# Side-chain requirements of a minibinder for a Bacillaceae phosphoesterase

A methionine on one of the target's helices was the most distinctive residue of the site studied here. Its flexible, nonpolar side chain offered a binder something to pack around, while nearby leucines, aromatic rings and charged loop residues gave the rest of the surface a mixed character. The target was a phosphoesterase from the Bacillaceae, and the starting design was a helical minibinder of 82 residues.

Target sequence: MNKVLILSDSHGLTEELTIIKERHHADYYIHCGDSELMKSTPPLNGFTTVKGNCDWKGDFPLEKIVEIGELRFFITHGHLFDVKMSLLHLQYRAQEVEADIVCFGHSHIAYAEKNGEQLFINPGSIRLPKRFKEPSYVLLKWTSANEVNVTFYHVNGKEITHFPYENQFNLK

Starting binder sequence: QARGGDELTDEERDALWLAFRRIPNRLHAQLAARIGDEREVRAELVRAMRDVARALGQPWFMEEWIEDVGDDAEEAREFLRQ

Predicted starting complex, target first:
């Protein structure tokens, strides 16, 4: 069983990141940008983190590609790909790098859908959510790429069940 | 089926809004294939989304979408003024 925790757009929060990380025993922790922290700042030093548009001081990369289990993750904040308007440019980049899962942020809008061959995930913002009122993050679970489970959580640890997205995807 | 906000359940509204929100992902690609100028592509996309919101009987979806685009909201409003 692979477990990946994804959150984003924390805008200076620290304690909330610690609580969320300690609540779940994930194999990998992803931050999709706009942390407004230094890379070494606990608990951020336990996350794979990319640079958002508000991260002036960070030496974070703009993109990260990681292999977890049999899936290739492409991680970027999204601000360089116009994701607030549409996912088109991000989709082109994800195809170019042959991603299975695309993790992004920037819009503060929770999102989980398959577009073409890739699963696109925005965990929302743990601080300043838009569209949906709940500050949120995501936990991915899979044993086989044929059955990737996506669960949204409120920052308080309760599962969010009313978001209008599928909770299981076939990626292979 | 057009309804006012008070007549839709939260679940019905979220589903309809998701359907609305999916349109830019497909339509942007179609417009980009025909139009070389990205600013004009964005203008046509914004205008098309307004027309869709009106056709769905949910014109307030356009206001919500413009608010969600954030920093680009003023540009989007400019495109709607023609």

All structures were computed, and every reported effect rested on a model's assessment of the predicted interface, with nothing measured.

In the starting model, the binder's first helix ran from the target's R131 and P164 past E113 to L87 and L88. Its second and third helices met the methionine, M85, through L45, V46 and W65. Each variant carried one mutation and was compared with the reference, meaning the best design obtained up to that point.

## 1. Position 24

The mutation of P to R at position 24, in the binder's first helix, gave a variant that was predicted to bind much more tightly. The proline had only grazed the target's M85 and S86. The arginine packed against M85 and formed a hydrogen bond to its backbone. Elsewhere, the binder's W17 gained packing against the target's I109 and F132, and its R21 against Y111, while its D68 lost contact with I109.

Arginine suited this spot plausibly because its aliphatic stem can lie along a methionine while its tip donates to a backbone carbonyl. Removing a proline may also have let the helix settle more favorably, although this variant could not separate the two effects. R24 was carried forward in the new reference.

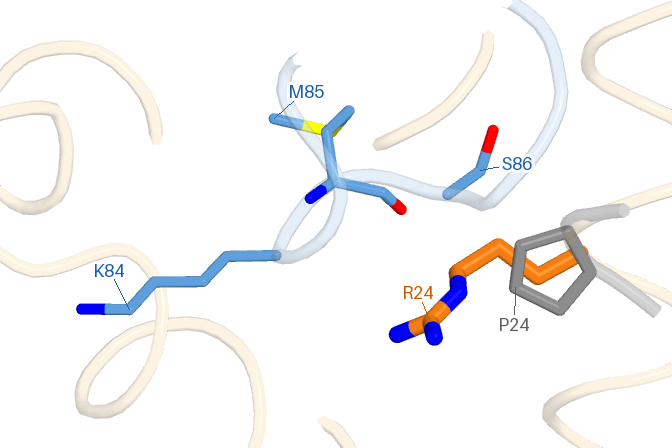
P to R at position 24 beside the target's K84, M85 and S86, with the old side chain in gray, the new one in orange and target residues in blue. These views use one predicted model apiece and draw its polar contacts as dashes; the text goes by what most predictions agree on, which may be fewer bonds.

## 2. Position 70

With G changed to E at position 70, in the third helix, the design ranked higher. Neither residue made a persistent contact with the target, so the contacts did not explain the gain. Glutamate favors helical structure more than glycine does, and may have steadied the helix bearing the binder's W65, D68 and V69. The reference now contained both R24 and E70.

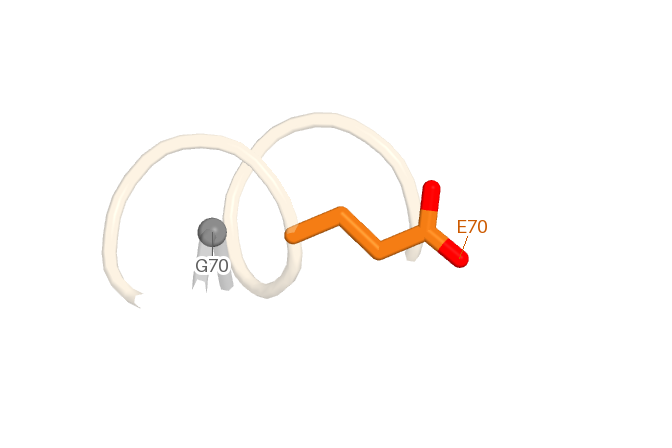
G to E at position 70, with no target residue near enough to be drawn.

## 3. Position 72

The modelled interface deteriorated sharply when D was mutated to R at position 72, in the third helix. In the reference, the aspartate packed against the target's K84, formed a salt bridge with it and hydrogen-bonded to H106. The variant could not be placed on the target with confidence, leaving its contacts unknown. Reversing the charge probably turned an attraction to K84 into a repulsion, and D72 was retained.

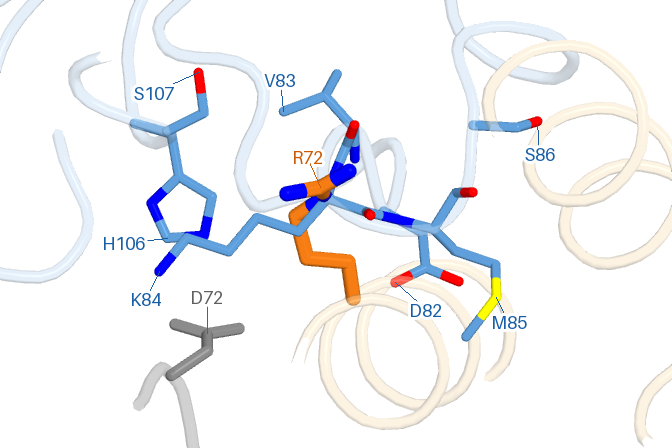
D to R at position 72, overlaid on the reference pose near the target's D82, K84, M85 and H106.

## 4. Position 69

A mutation of V to L at position 69, also in the third helix, ranked far lower. The valine had packed against the target's M85, whereas the leucine variant yielded no reliable binding arrangement. Both side chains are hydrophobic, which suggested a problem of shape: leucine is longer and branches farther from the backbone, and may have crowded the methionine. The valine stayed.

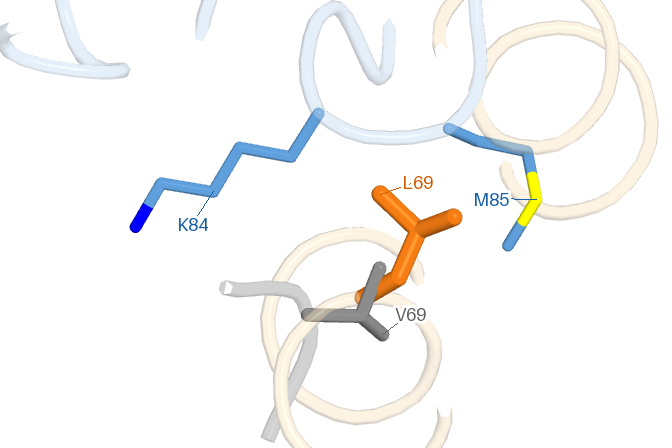
V to L at position 69, overlaid on the reference pose beside the target's K84 and M85.

## 5. Position 7

Changing E to D at position 7, in a loop near the binder's N terminus, left the ranking essentially unchanged. Neither side chain engaged the target consistently. Shortening an acidic residue away from the interface apparently mattered little, and the reference kept E7.

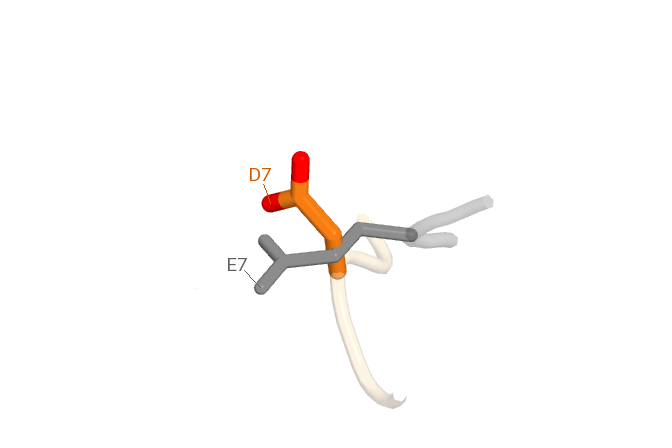
E to D at position 7, with no target residue within drawing range.

## 6. Position 46

The variant with V to Y at position 46, in the second helix, was predicted to bind far more weakly. Although the valine had touched the target's M85 in the starting design, it had no stable target contact in the reference. The variant's placement was uncertain, and no lost contact accounted for the result. A large phenolic ring may have disturbed the binder's own packing or intruded on the space around M85. The mutation was discarded.

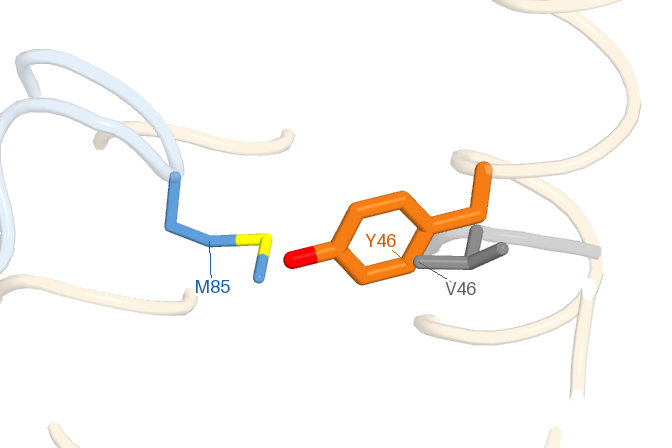
V to Y at position 46, overlaid on the reference pose near the target's M85.

## 7. Position 30

After mutation of Q to E at position 30, in the first helix, the design ranked about level with the reference. The position made no lasting contact with the target in either form, even though the neighboring binder residue A29 packed on the target's L88. The added negative charge thus appeared to be tolerated, but it brought no advantage and was not adopted.

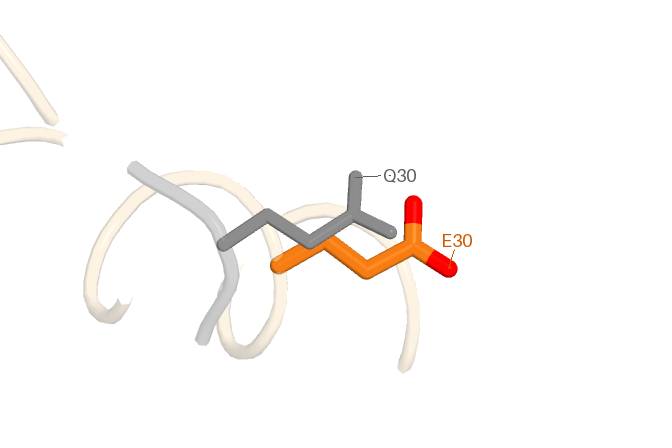
Q to E at position 30, with no target residue close enough to appear.

## 8. Position 21

Mutating R to F at position 21, in the first helix, caused the modelled interface to deteriorate severely. The arginine had packed against the target's Y111, and no dependable pose emerged with phenylalanine. An aromatic ring might seem a natural partner for tyrosine, but arginine can also lie flat against such a ring, at the end of a long, flexible stem. Phenylalanine lacked that reach and the positive charge, either of which may have mattered. R21 remained.

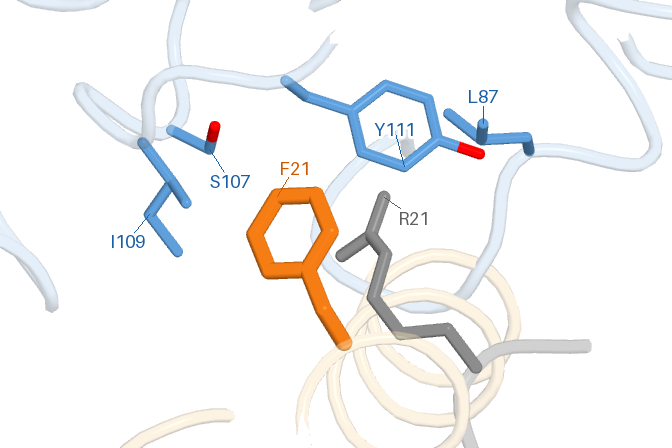
R to F at position 21, overlaid on the reference pose among the target's L87, S107, I109 and Y111.

## 9. Position 22

The mutation of R to N at position 22 ranked far below the reference. From the first helix, the arginine had formed a salt bridge with E113, on a strand of the target. The model found no convincing placement for the variant. Asparagine is short and neutral, so it presumably could neither reach the carboxylate nor complement its charge. The arginine was kept.

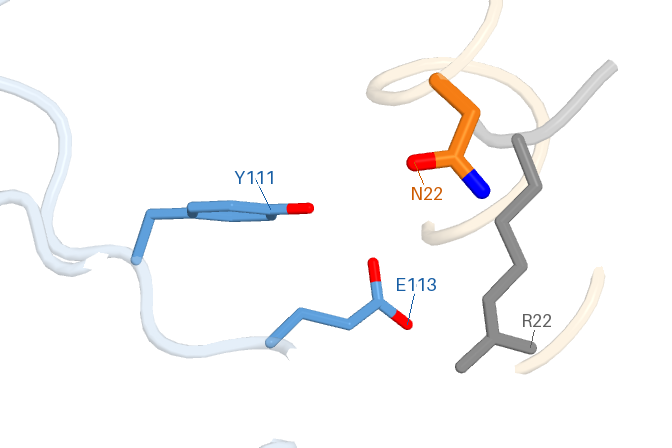
R to N at position 22, overlaid on the reference pose with the target's Y111 and E113.

## 10. Position 25

Much weaker binding was predicted for N to D at position 25, farther along the first helix. The asparagine had hydrogen-bonded to the backbone of the target's L87 and L88 and to Q91, while the variant's position on the target was unresolved. The two residues are almost identical in shape, but an amide can both donate and accept hydrogen bonds, whereas a carboxylate only accepts them. Loss of the donor, or the cost of burying a charge, was the likely cause. N25 was preserved.

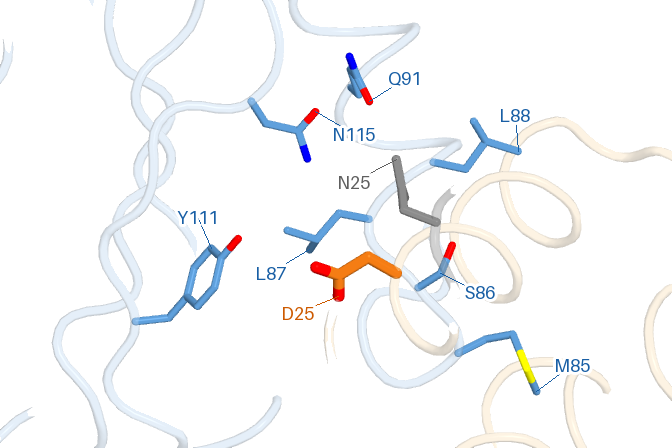
N to D at position 25, overlaid on the reference pose near the target's L87, L88 and Q91.

## 11. Position 45

With L mutated to W at position 45, in the second helix, the design ranked much lower. The tryptophan still packed on the target's M85, as the leucine had, but contacts shifted elsewhere. The binder's R21 gained a salt bridge with the target's E113, its H28 packed on M85 and its F79 on K51. Meanwhile, the binder's D14 lost its salt bridge with R131, and both D14 and L18 lost their packing on P164.

The bulky indole seemed to have shifted the binder enough to loosen the early turns of the first helix from the target. The new contacts evidently did not compensate, and the reference retained L45.

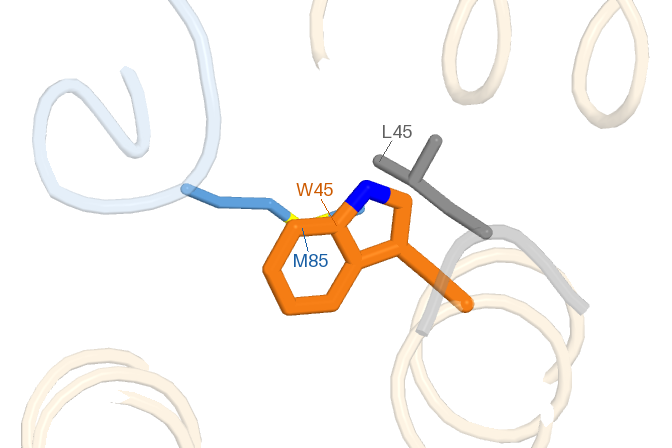
L to W at position 45 beside the target's M85.

## 12. Position 68

The modelled interface deteriorated greatly on mutation of D to L at position 68, in the third helix. The aspartate had formed a salt bridge with K130, in a loop of the target, and the variant gave no trustworthy pose. Leucine is of similar size but cannot pair with a lysine, and any packing it might have offered the nearby I109 was apparently no substitute. D68 stayed in place.

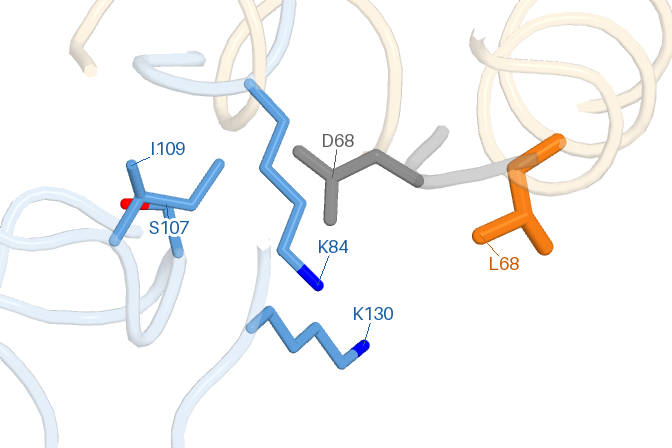
D to L at position 68, overlaid on the reference pose near the target's K84, S107, I109 and K130.

## 13. Position 18

A variant with L to V at position 18 was predicted to bind much more weakly. The leucine, in the first helix, had packed against the target's P164 and Y165. With valine, the complex could not be modelled confidently. The shorter side chain may have fallen short of these rings, and its branching near the backbone is also less favorable in a helix. The leucine was retained.

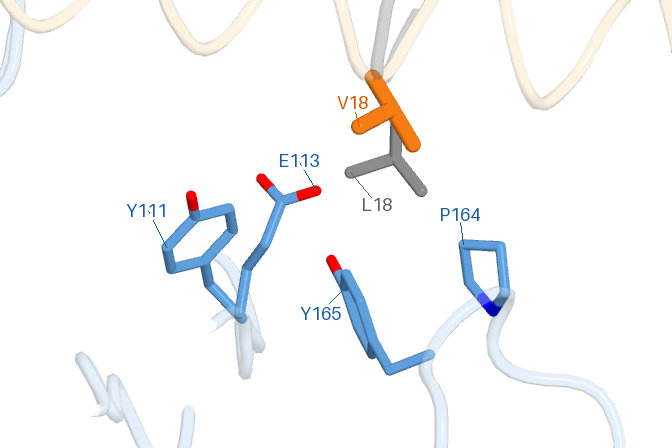
L to V at position 18, overlaid on the reference pose with the target's Y111, E113, P164 and Y165.

## 14. Position 42

Changing R to V at position 42, in the second helix, lowered the ranking substantially. The arginine had served a double role, forming a salt bridge with the target's D82 and packing against M85. No well-defined pose was obtained for the variant. Valine has no charge to offer D82 and was probably too short to replace the packing, so R42 was left in the reference.

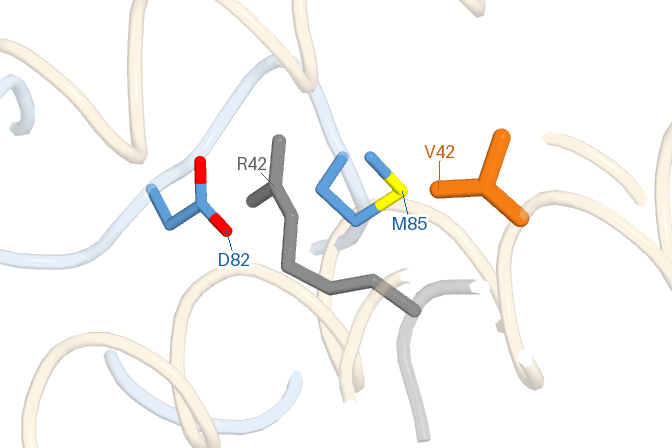
R to V at position 42, overlaid on the reference pose beside the target's D82 and M85.

## 15. Position 21

The mutation of R to V at position 21 ranked far lower than the reference. Whereas the arginine had rested on the target's Y111, the valine packed against E36, with the binder in a different pose. This contact therefore reflected a repositioned binder and did not add to the original interface. Since both a large and a small hydrophobic replacement had fared poorly, the position appeared to depend on arginine's length, charge or hydrogen-bonding capacity. The mutation was not kept.

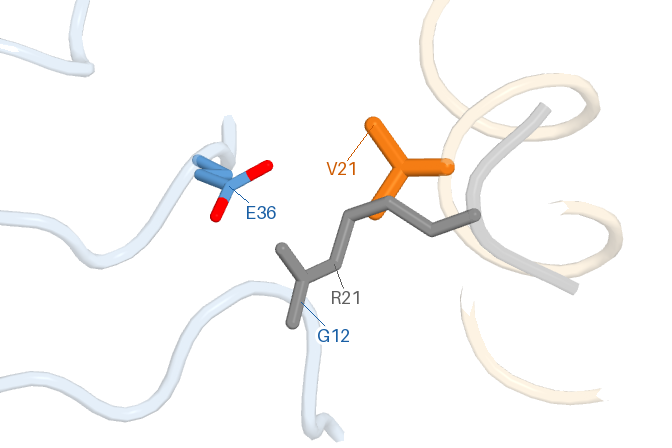
R to V at position 21 near the target's G12 and E36, with the reference binder overlaid on the variant's pose.

## The resulting design and the preferences of the site

The best design was that of variant 2, combining P to R at position 24 with G to E at position 70. It ranked far higher than the starting design, and its interface was predicted with confidence.

Final binder sequence: QARGGDELTDEERDALWLAFRRIRNRLHAQLAARIGDEREVRAELVRAMRDVARALGQPWFMEEWIEDVEDDAEEAREFLRQ

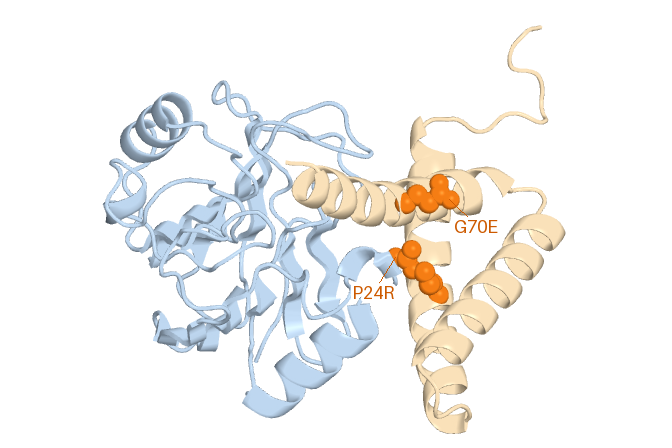
The whole final complex, with the target in pale blue, the binder in pale orange and the side chains that differ from the start as orange spheres.

The predictions favored a binder that enclosed the target's M85 with the stems of R24 and R42 and the hydrophobic L45, W65 and V69, while R24 and W65 also hydrogen-bonded to the target's backbone. Along the first helix, they favored leucine at position 18 for P164 and Y165, arginine at 21 for Y111, and a neutral amide at 25 for Q91 and the backbone of L87 and L88. The binder's W17 and H28 added further contacts, but were not varied.

Complementary charges surrounded this packing. Arginines at binder positions 22 and 42 met the target's E113 and D82, and aspartates at 68 and 72 met K130 and K84. The untested D14 and E64 paired with R131. Away from the interface, glutamate was preferred to glycine at position 70, and conservative changes at 7 and 30 made little difference.

The predictions argued against larger side chains at positions 45, 46 and 69, a shorter one at 18, hydrophobic replacements at 21 and a carboxylate at 25. They also disfavored removing or reversing any of the tested charges that formed a salt bridge with the target.